Q: The target is an IDEAL domain-containing protein from Bacillaceae, with this sequence: MKNEKSYTELMKARKMSKKVSVEAFMMNVYVQMIIDESLFHYHKNLLQEKIDSALDANDPSLFHLLSARYKKFLNDWGVAA

The starting nanobody, numbered sequentially along its chain, is: QVQLQESGGGLVQAGGSLRLSCAASGRTISTYIMGWFRQAPGKEREFVAAIAPSGYMTKYVDSVKGRFTISRDNSKNTVYLEMNSLKPEDTAVYYCGAIDPLGYGFRSSEDYDYWGQGTQVTVSS

Predicted complex (target, then binder):
């Protein structure tokens, strides 16, 4: 009977599905980590570029404003100590 | 454009637990930094916790570390604050906030573009 022959196939499918579920979960956690870290580094680099541009333009008011924002950004993310 | 609705507040004894929810509508919040703040009577709104868009990176004020857990479920467009080992000092109105993806910080109330109406948490001694 097909149900009896498929018993072994069902047990393999359960093990494979369980393994795939764990791998999918771990991959999802890893992807979340990469996205959040990439967002942090994107904003960090953007602020650094804006600060460099203010220096190149000899704009001290903008430089001080952006530098203050950069210090706050680093402190909020826990890297400025 | 983003509407935030907090729920789950109430009266609880010291040592107890509460779970706050912040349901968002109008837009998906999956790309937003989300945060919880609280305001006790006569005090300024205080940062409690923040969570990055994918839910991996979280930050807490020191006084709640180890007791509170922020989380998000982007499929439900909702952010949570699980509060354990509650103390009378935790009594406050709790606010959920959202930051557009181009924001520069998350620990100051001025960093947030959207706010909910708040939910009262009262911890009796």
């Amino acid at each position: 009977m097909k149900n009896e022959k498929s018993y072994t196939e069902l047990m393999k499918a359960r093990k494979m599905s369980k393994k795939v579920s764990v791998e999918a979960f771990m991959m999802n956690v890893y992807v979340q980590m990469i996205i959040d870290e990439s967002l942090f580094h994107y904003h960090k680099n953007l602020l650094q570029e804006k600060i460099d541009s203010a220096l190149d333009a000899n704009d001290p008011s903008l430089f001080h404003l952006l530098s203050a924002r950069y210090k706050k950004f680093l402190n909020d993310w826990g890297v400025a100590a | 454009q983003v509407q935030l609705q907090e729920s789950g507040g109430g009266l609880v004894q010291a040592g107890g637990s509460l779970r706050l929810s912040c349901a968002a509508s109008g837009r998906t919040i999956s790309t937003y930094i989300m945060g919880w703040f609280r305001q006790a009577p006569g005090k300024e709104r205080e940062f409690v916790a923040a969570i990055a868009p994918s839910g991996y990176m979280t930050k807490y004020v020191d006084s709640v570390k180890g007791r509170f857990t922020i989380s998000r479920d982007n499929s439900k467009n909702t952010v949570y604050l699980e509060m354990n080992s509650l103390k009378p000092e935790d009594t406050a109105v709790y606010y959920c906030g959202a930051i557009d993806p181009l924001g520069y910080g998350f620990r100051s109330s001025e960093d947030y573009d959207y706010w909910g109406q708040g939910t009262q948490v009262t911890v009796s001694s």

A: Every structure and outcome here comes from a structure prediction model rather than a measurement, so real binding may differ.

Q: What does R107P/S108T do in the nanobody's CDR3?

A: Neither Arg107 nor Ser108 has a known partner, because the starting design cannot be placed reliably on the target. The mutant is predicted to bind worse. Its placement is just as uncertain, so no contacts explain the drop, and the start remains the working design.

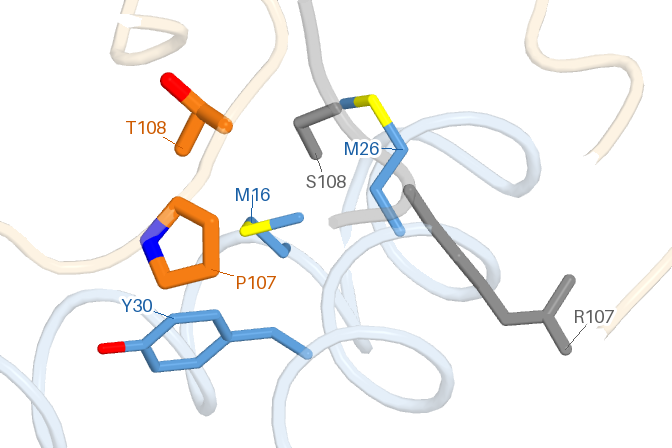
R107P/S108T near target Met16, Met26 and Tyr30, with the old binder laid onto the new pose, old side chains in gray, new ones in orange and target residues in blue. Only one of the repeated predictions is pictured each time, with dashes for its possible hydrogen bonds; the text goes by what most predictions agree on, which may be fewer bonds.

Q: How about Y104F/F106S, at two CDR3 aromatics that also lack defined contacts?

A: Predicted affinity decreases. The mutations remove a hydroxyl at 104 and a whole ring at 106, but there is still no dependable pose to show which matters.

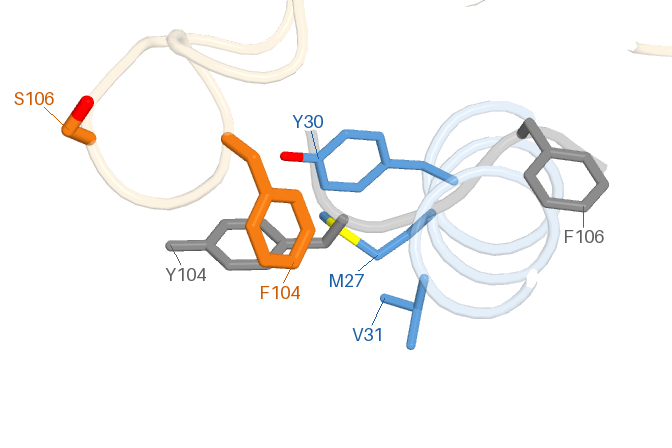
Y104F/F106S near target Met27, Tyr30 and Val31, with the old binder laid onto the new pose.

Q: Leu102 in that loop has no established partner either. What happens with L102G/F106I?

A: The modelled interaction gets much stronger, and this becomes the working design. A clear pose emerges, with binder Ile106 resting against target Asp76 and Trp77 and making a backbone hydrogen bond to that aspartate. Binder Gly102 just grazes target His43. Glycine may let the loop bend into place while isoleucine supplies a nonpolar surface, though their contributions cannot be separated.

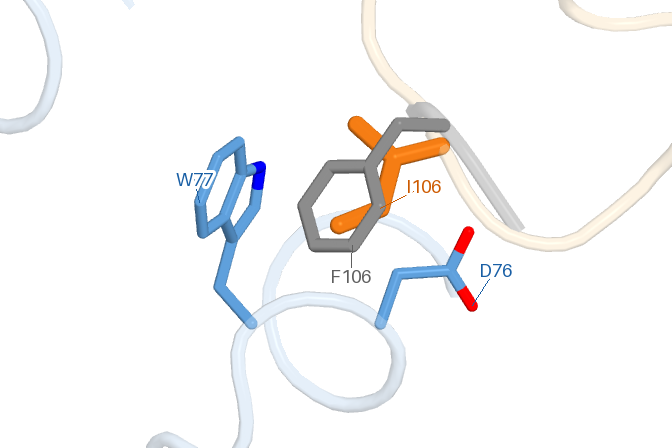
F106I with target Asp76 and Trp77.

Q: In CDR2, Pro53 lies against target Leu39, and Lys59 lies along target Trp77, hydrogen bonding to its backbone. CDR3's Arg107 packs and hydrogen bonds with target Asp76. What about P53G/K59N/R107S?

A: This mutant is far inferior by the score and has no reliable pose. All three side chains shrink, so it probably gives up support at several places at once.

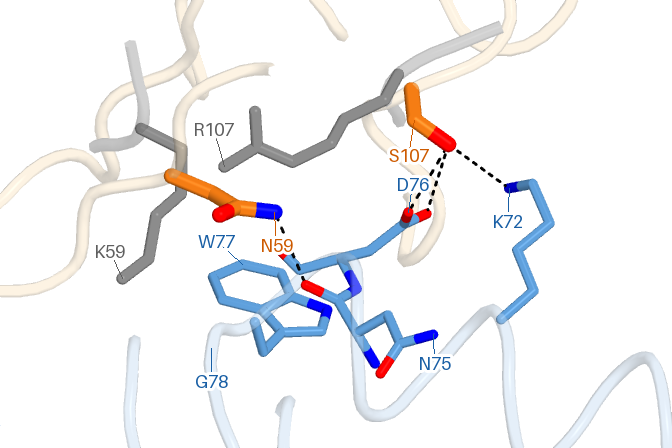
K59N/R107S with target Lys72, Asn75, Asp76, Trp77 and Gly78.

Q: Next is S54G/I99D/P101Y. CDR2's Ser54 touches target Gln32 and Ile35 and makes a backbone hydrogen bond to target Asp36, while CDR3's Ile99 and Pro101 make no lasting contact. How does it fare?

A: It is predicted to bind better, and all three mutations enter the working design. Binder Gly54 keeps the backbone bond, and Asp99 has no steady partner. Tyr101 now packs against target Leu39, His43 and Phe73. Binder Tyr104 also gains a backbone-to-backbone bond with target Phe73, while binder Met57 loses touch with target Glu37. An aromatic ring filling a largely nonpolar patch is a plausible source of the gain, although the tyrosine is not tested alone.

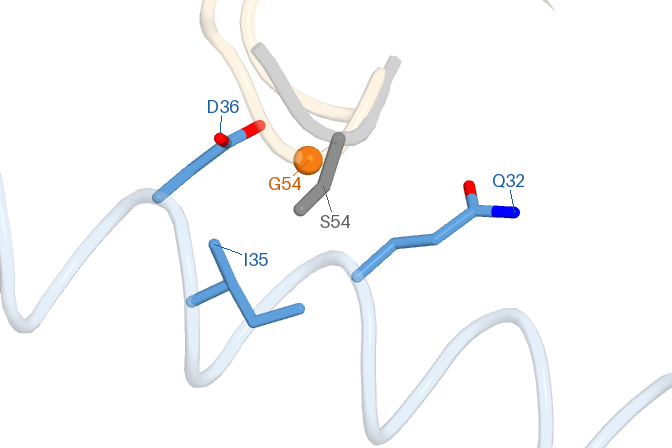
S54G with target Gln32, Ile35 and Asp36.

Q: Binder Tyr56 spreads over target Val29, Gln32, Met33 and Asp36, with a backbone bond to the last. Binder Gly105 only brushes target Lys72 and Asp76. What does Y56M/G105T do?

A: Predicted affinity decreases sharply, and the pose becomes uncertain. Methionine may be a poor substitute for the broad ring, threonine may crowd the CDR3 turn, or both.

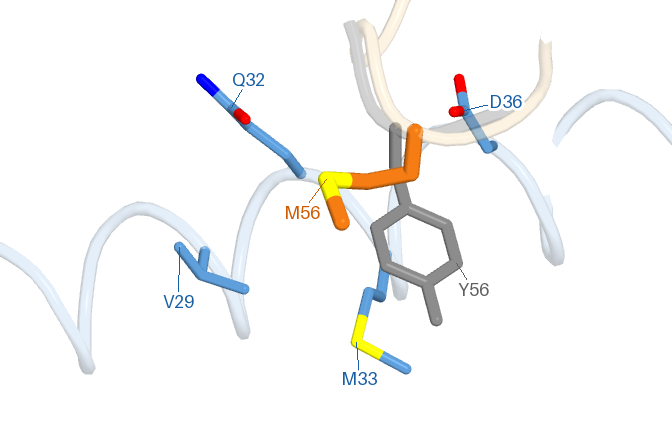
Y56M with target Val29, Gln32, Met33 and Asp36.

Q: And Y56M/Y104L? Besides its backbone bond, binder Tyr104 packs against target Leu47 and Phe73 and hydrogen bonds to target Lys50.

A: The modelled interaction gets much weaker. Binder Met56 keeps its backbone bond but covers only target Gln32 and Met33. Leu104 sits against target His43 and Leu47 without the tyrosine's hydrogen bonds, and binder Tyr101 slips off target Phe73. Both Y56M mutants fare badly, which suggests the ring at 56 matters, though each carries a second mutation.

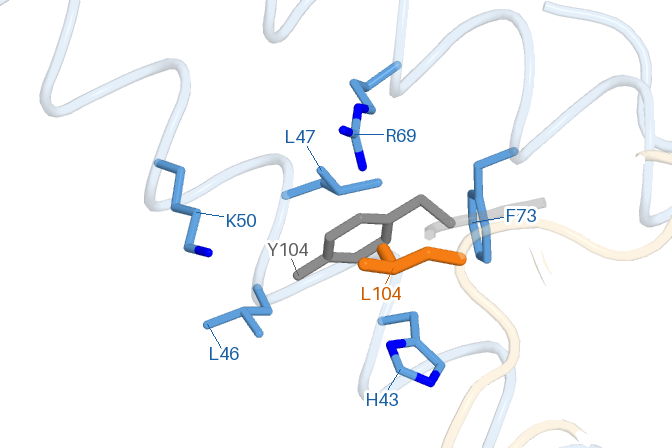
Y104L with target His43, Leu46, Leu47, Lys50, Arg69 and Phe73.

Q: CDR1's Ile33 touches target Trp77, and binder Tyr101 occupies the target's Leu39, His43 and Phe73 patch. What if both grow, in I33Y/Y101W?

A: The mutant is predicted to bind far worse. Binder Tyr33 still meets target Trp77, but Trp101 has no stable contact. CDR3 loses the backbone bonds from Tyr104 to target Phe73 and from Arg107 to target Asp76, and finds other bonds to target His43 and Trp77. The combined bulk seems to displace the loop.

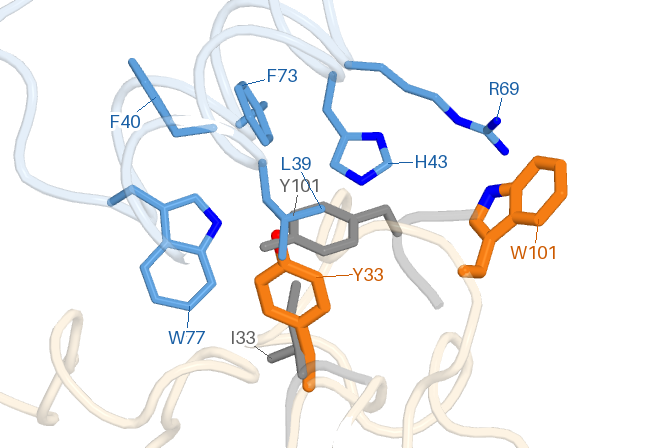
I33Y/Y101W with target Leu39, Phe40, His43, Arg69, Phe73 and Trp77.

Q: What about Y56F/Y101W, which takes the hydroxyl off the ring covering target Val29 and Met33 and again enlarges Tyr101?

A: Predicted affinity is essentially unchanged, so the working design stays. Binder Phe56 reproduces the tyrosine's contacts, suggesting that the hydroxyl is dispensable. Trp101 holds target Leu39, His43 and Phe73 and adds Phe40. Since tryptophan can fit here, the previous loss probably involves Tyr33, alone or in combination with it.

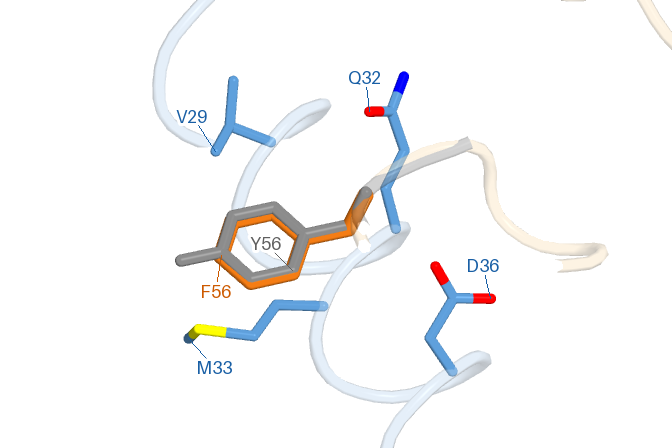
Y56F with target Val29, Gln32, Met33 and Asp36.

Q: Y101S/D111Q changes that same ring along with CDR3's Asp111, which forms a salt bridge with target Lys72 but sits near the like-charged target Asp76. What is the result?

A: By the score, it is greatly inferior. Binder Ser101 scarcely reaches target His43, and Gln111 has no steady partner. Binder Tyr104 and Arg107 lose their backbone bonds, with Tyr104 bonding to target His43 instead, and binder Lys59 stops packing against target Trp77. Losing the ring and the salt bridge likely outweighs any relief from charge repulsion.

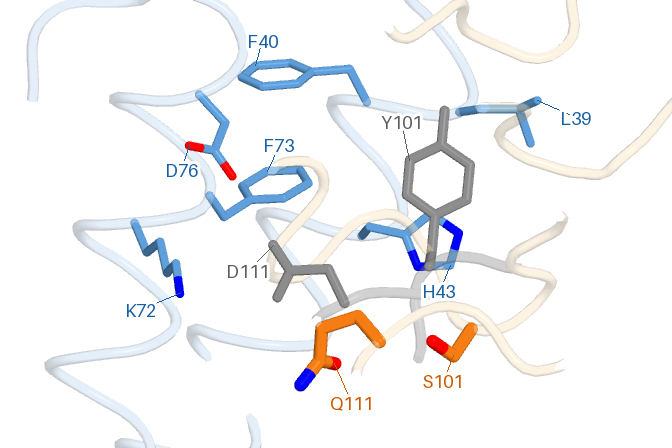
Y101S/D111Q with target Leu39, Phe40, His43, Lys72, Phe73 and Asp76.

Q: Binder Gly55 makes a backbone bond to target Asp36, and Gly105 skims target Lys72 and Asp76. How does G55D/G105L turn out?

A: Predicted affinity falls steeply, with no trustworthy pose. Binder Asp55 would put a negative charge beside target Asp36, and Leu105 would add bulk close to the target's surface. Either could be responsible.

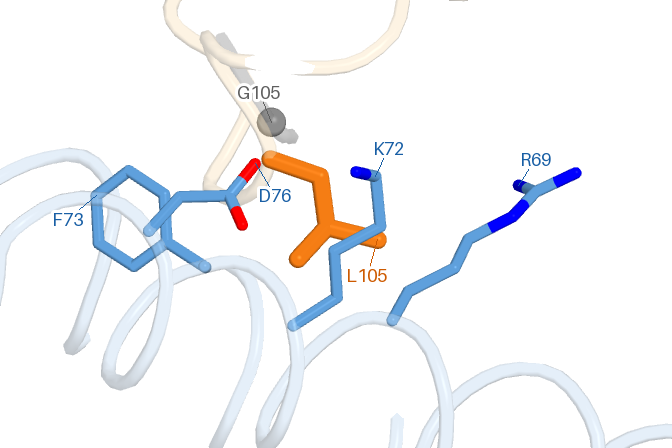
G105L near target Arg69, Lys72, Phe73 and Asp76, with the mutant laid onto the earlier design's pose.

Q: What about I33L/Y104D, replacing the isoleucine on target Trp77 and the tyrosine on target Leu47, Lys50 and Phe73?

A: The modelled interaction is about as strong as before, and neither mutation is kept. Binder Leu33 still packs against the tryptophan, while Asp104 only lightly touches target Arg69, Lys72 and Phe73. Binder Tyr101 trades target Phe73 for a backbone bond to target His43, and Tyr56 loses target Val29. The ring at 104 appears replaceable, perhaps because a small polar residue suits the nearby positive charges.

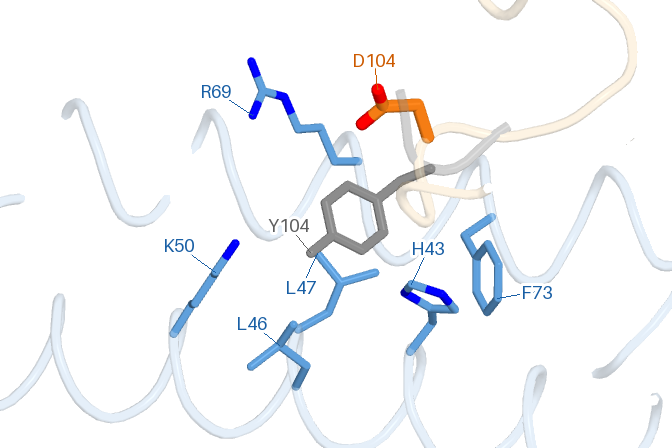
Y104D with target His43, Leu46, Leu47, Lys50, Arg69 and Phe73.

Q: I33V/Y101I/I106F alters two residues lying against target Trp77, binder Ile33 and Ile106, plus the ring by target His43. What follows?

A: It is predicted to bind much worse. Binder Val33 and Phe106 preserve their predecessors' contacts, but Ile101 reaches only target His43. In CDR2, Tyr56 stops packing against target Asp36, and Met57 against target Phe40. As with serine, the missing aromatic at 101 is the likeliest cause, though it is not isolated.

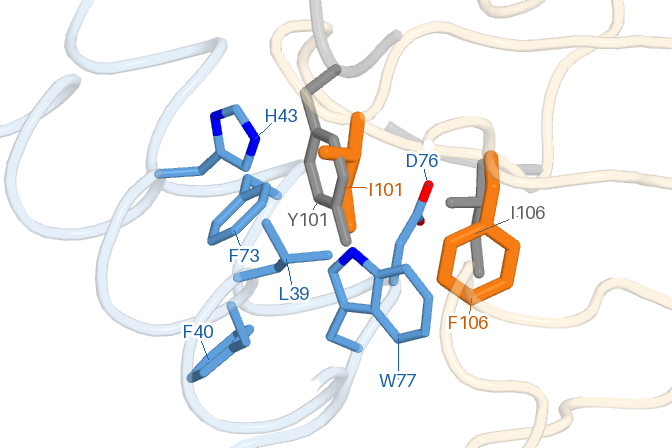
Y101I/I106F with target Leu39, Phe40, His43, Phe73, Asp76 and Trp77.

Q: What does G54N/K59N do, given that binder Gly54 bonds to target Asp36 and Lys59 both packs and bonds with target Trp77?

A: The modelled interaction weakens greatly, and the binder no longer settles into a pose. Asparagine may be too large at 54, where glycine and serine both fit, or too short at 59 to do the lysine's job.

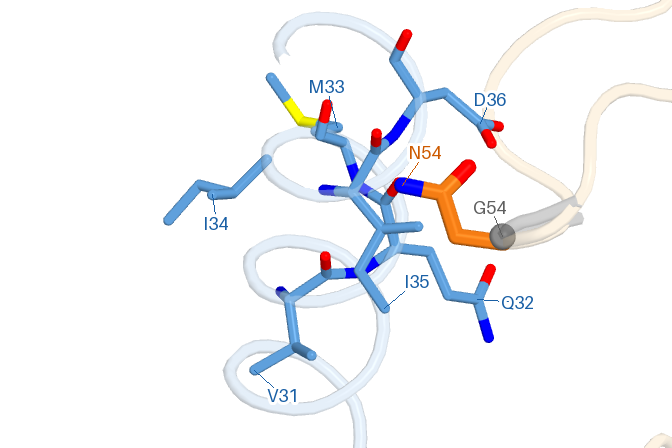
G54N near target Val31, Gln32, Met33, Ile34, Ile35 and Asp36, with the mutant laid onto the earlier design's pose.

Q: And P53R/I106Q, at the proline touching target Leu39 and the isoleucine touching target Asp76 and Trp77?

A: There is a large decrease in predicted affinity, and the placement is unreliable. Both mutations put polar groups against nonpolar target side chains, and losing proline may also loosen the CDR2 turn.

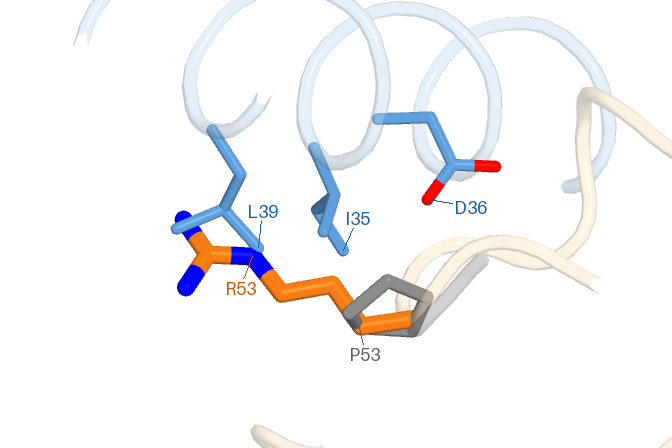
P53R near target Ile35, Asp36 and Leu39, with the mutant laid onto the earlier design's pose.

Q: In CDR3, Tyr104 still contacts target Leu47, Lys50 and Phe73, while Ser109 has no steady partner. What happens with Y104N/S109E?

A: Predicted affinity increases, making this the working design. Binder Asn104 gives up the tyrosine's contacts and hydrogen bonds to target Arg69. Binder Tyr101 gains a bond to the backbone of target Phe40. These bonds may explain the gain, though Glu109 could help indirectly despite making no lasting contact.

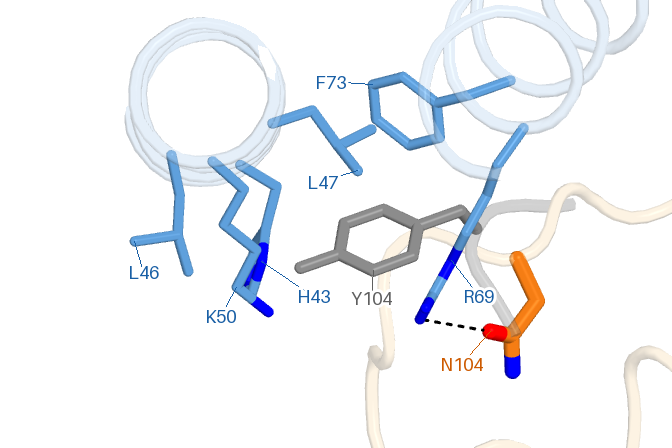
Y104N with target His43, Leu46, Leu47, Lys50, Arg69 and Phe73.

Q: CDR2's Ile51 is only just in contact with target Trp77, and CDR3's Arg107 packs against target Asp76 and makes a backbone bond to it. How does I51V/R107D compare?

A: It is inferior by the score. Binder Val51 behaves like the isoleucine. Asp107 forms a salt bridge with target Lys72 but loses the backbone bond and brings a like charge near target Asp76. Binder Lys59 shifts from target Trp77 to a salt bridge with that aspartate, binder Ser108 loses its bond to target Lys72, and Tyr101 swaps its bond to target Phe40 for one to His43. The new salt bridges apparently do not make up for the repulsion and rearrangement.

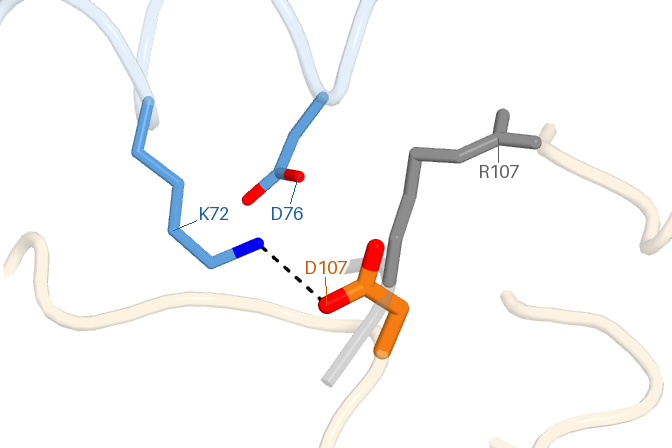
R107D with target Lys72 and Asp76.

Q: What about G54I/G105R, at the glycine bonded to target Asp36 and the one grazing target Lys72, Phe73 and Asp76?

A: The mutant is predicted to bind far worse and has no well-defined pose. Every mutant that enlarges either glycine behaves this way, suggesting little spare room or a need for backbone flexibility, although none of those mutations appears alone.

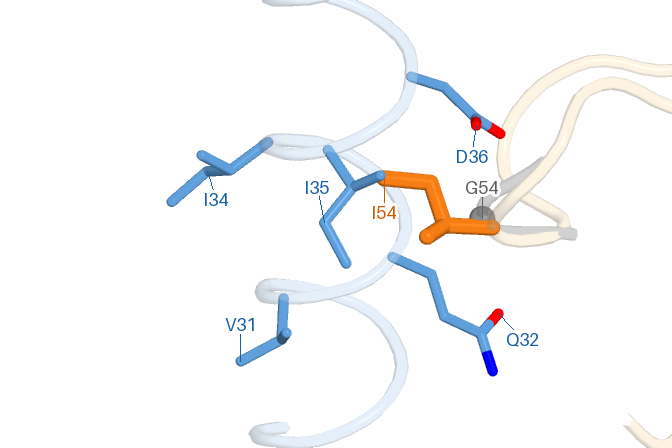
G54I near target Val31, Gln32, Ile34, Ile35 and Asp36, with the mutant laid onto the earlier design's pose.

Q: Which design is best overall?

A: The one carrying S54G/I99D/P101Y/L102G/Y104N/F106I/S109E. It has a confidently modelled interface and is predicted to bind far better than the start. Its sequence is: QVQLQESGGGLVQAGGSLRLSCAASGRTISTYIMGWFRQAPGKEREFVAAIAPGGYMTKYVDSVKGRFTISRDNSKNTVYLEMNSLKPEDTAVYYCGADDYGGNGIRSEEDYDYWGQGTQVTVSS

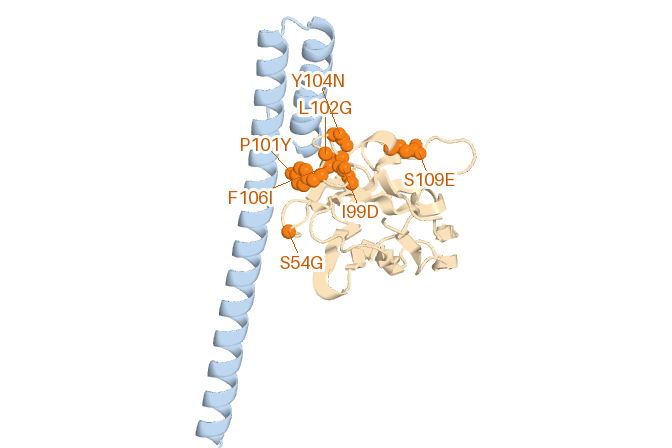
The final complex, with the target pale blue, the binder pale orange and side chains that differ from the start as orange spheres.

Q: What does this target want from a binder?

A: The predictions favor a binder that meets two aspartates on the target's helices with backbone hydrogen bonds: Asp36 through binder positions 54 to 57, and Asp76 through 106 and 107. Around these, they favor an aromatic at 56 over target Val29 and Met33, another at 101 against target Leu39 and His43, and proline at 53. Target Trp77 is best surrounded by medium-sized nonpolar side chains at 33, 57 and 106, along with binder Ala52 and Lys59. On the polar edge, binder Asn104 pairs with target Arg69, and binder Ser108 and Asp111 with target Lys72.

Since the mutations all come in groups, the cautions are inferences. The predictions favor keeping glycine at 54, 55, 102 and 105, and avoiding a bulky ring at 33, loss of the ring at 56 or 101, polar residues at 106, and negative charges at 55 or 107, next to the target's aspartates.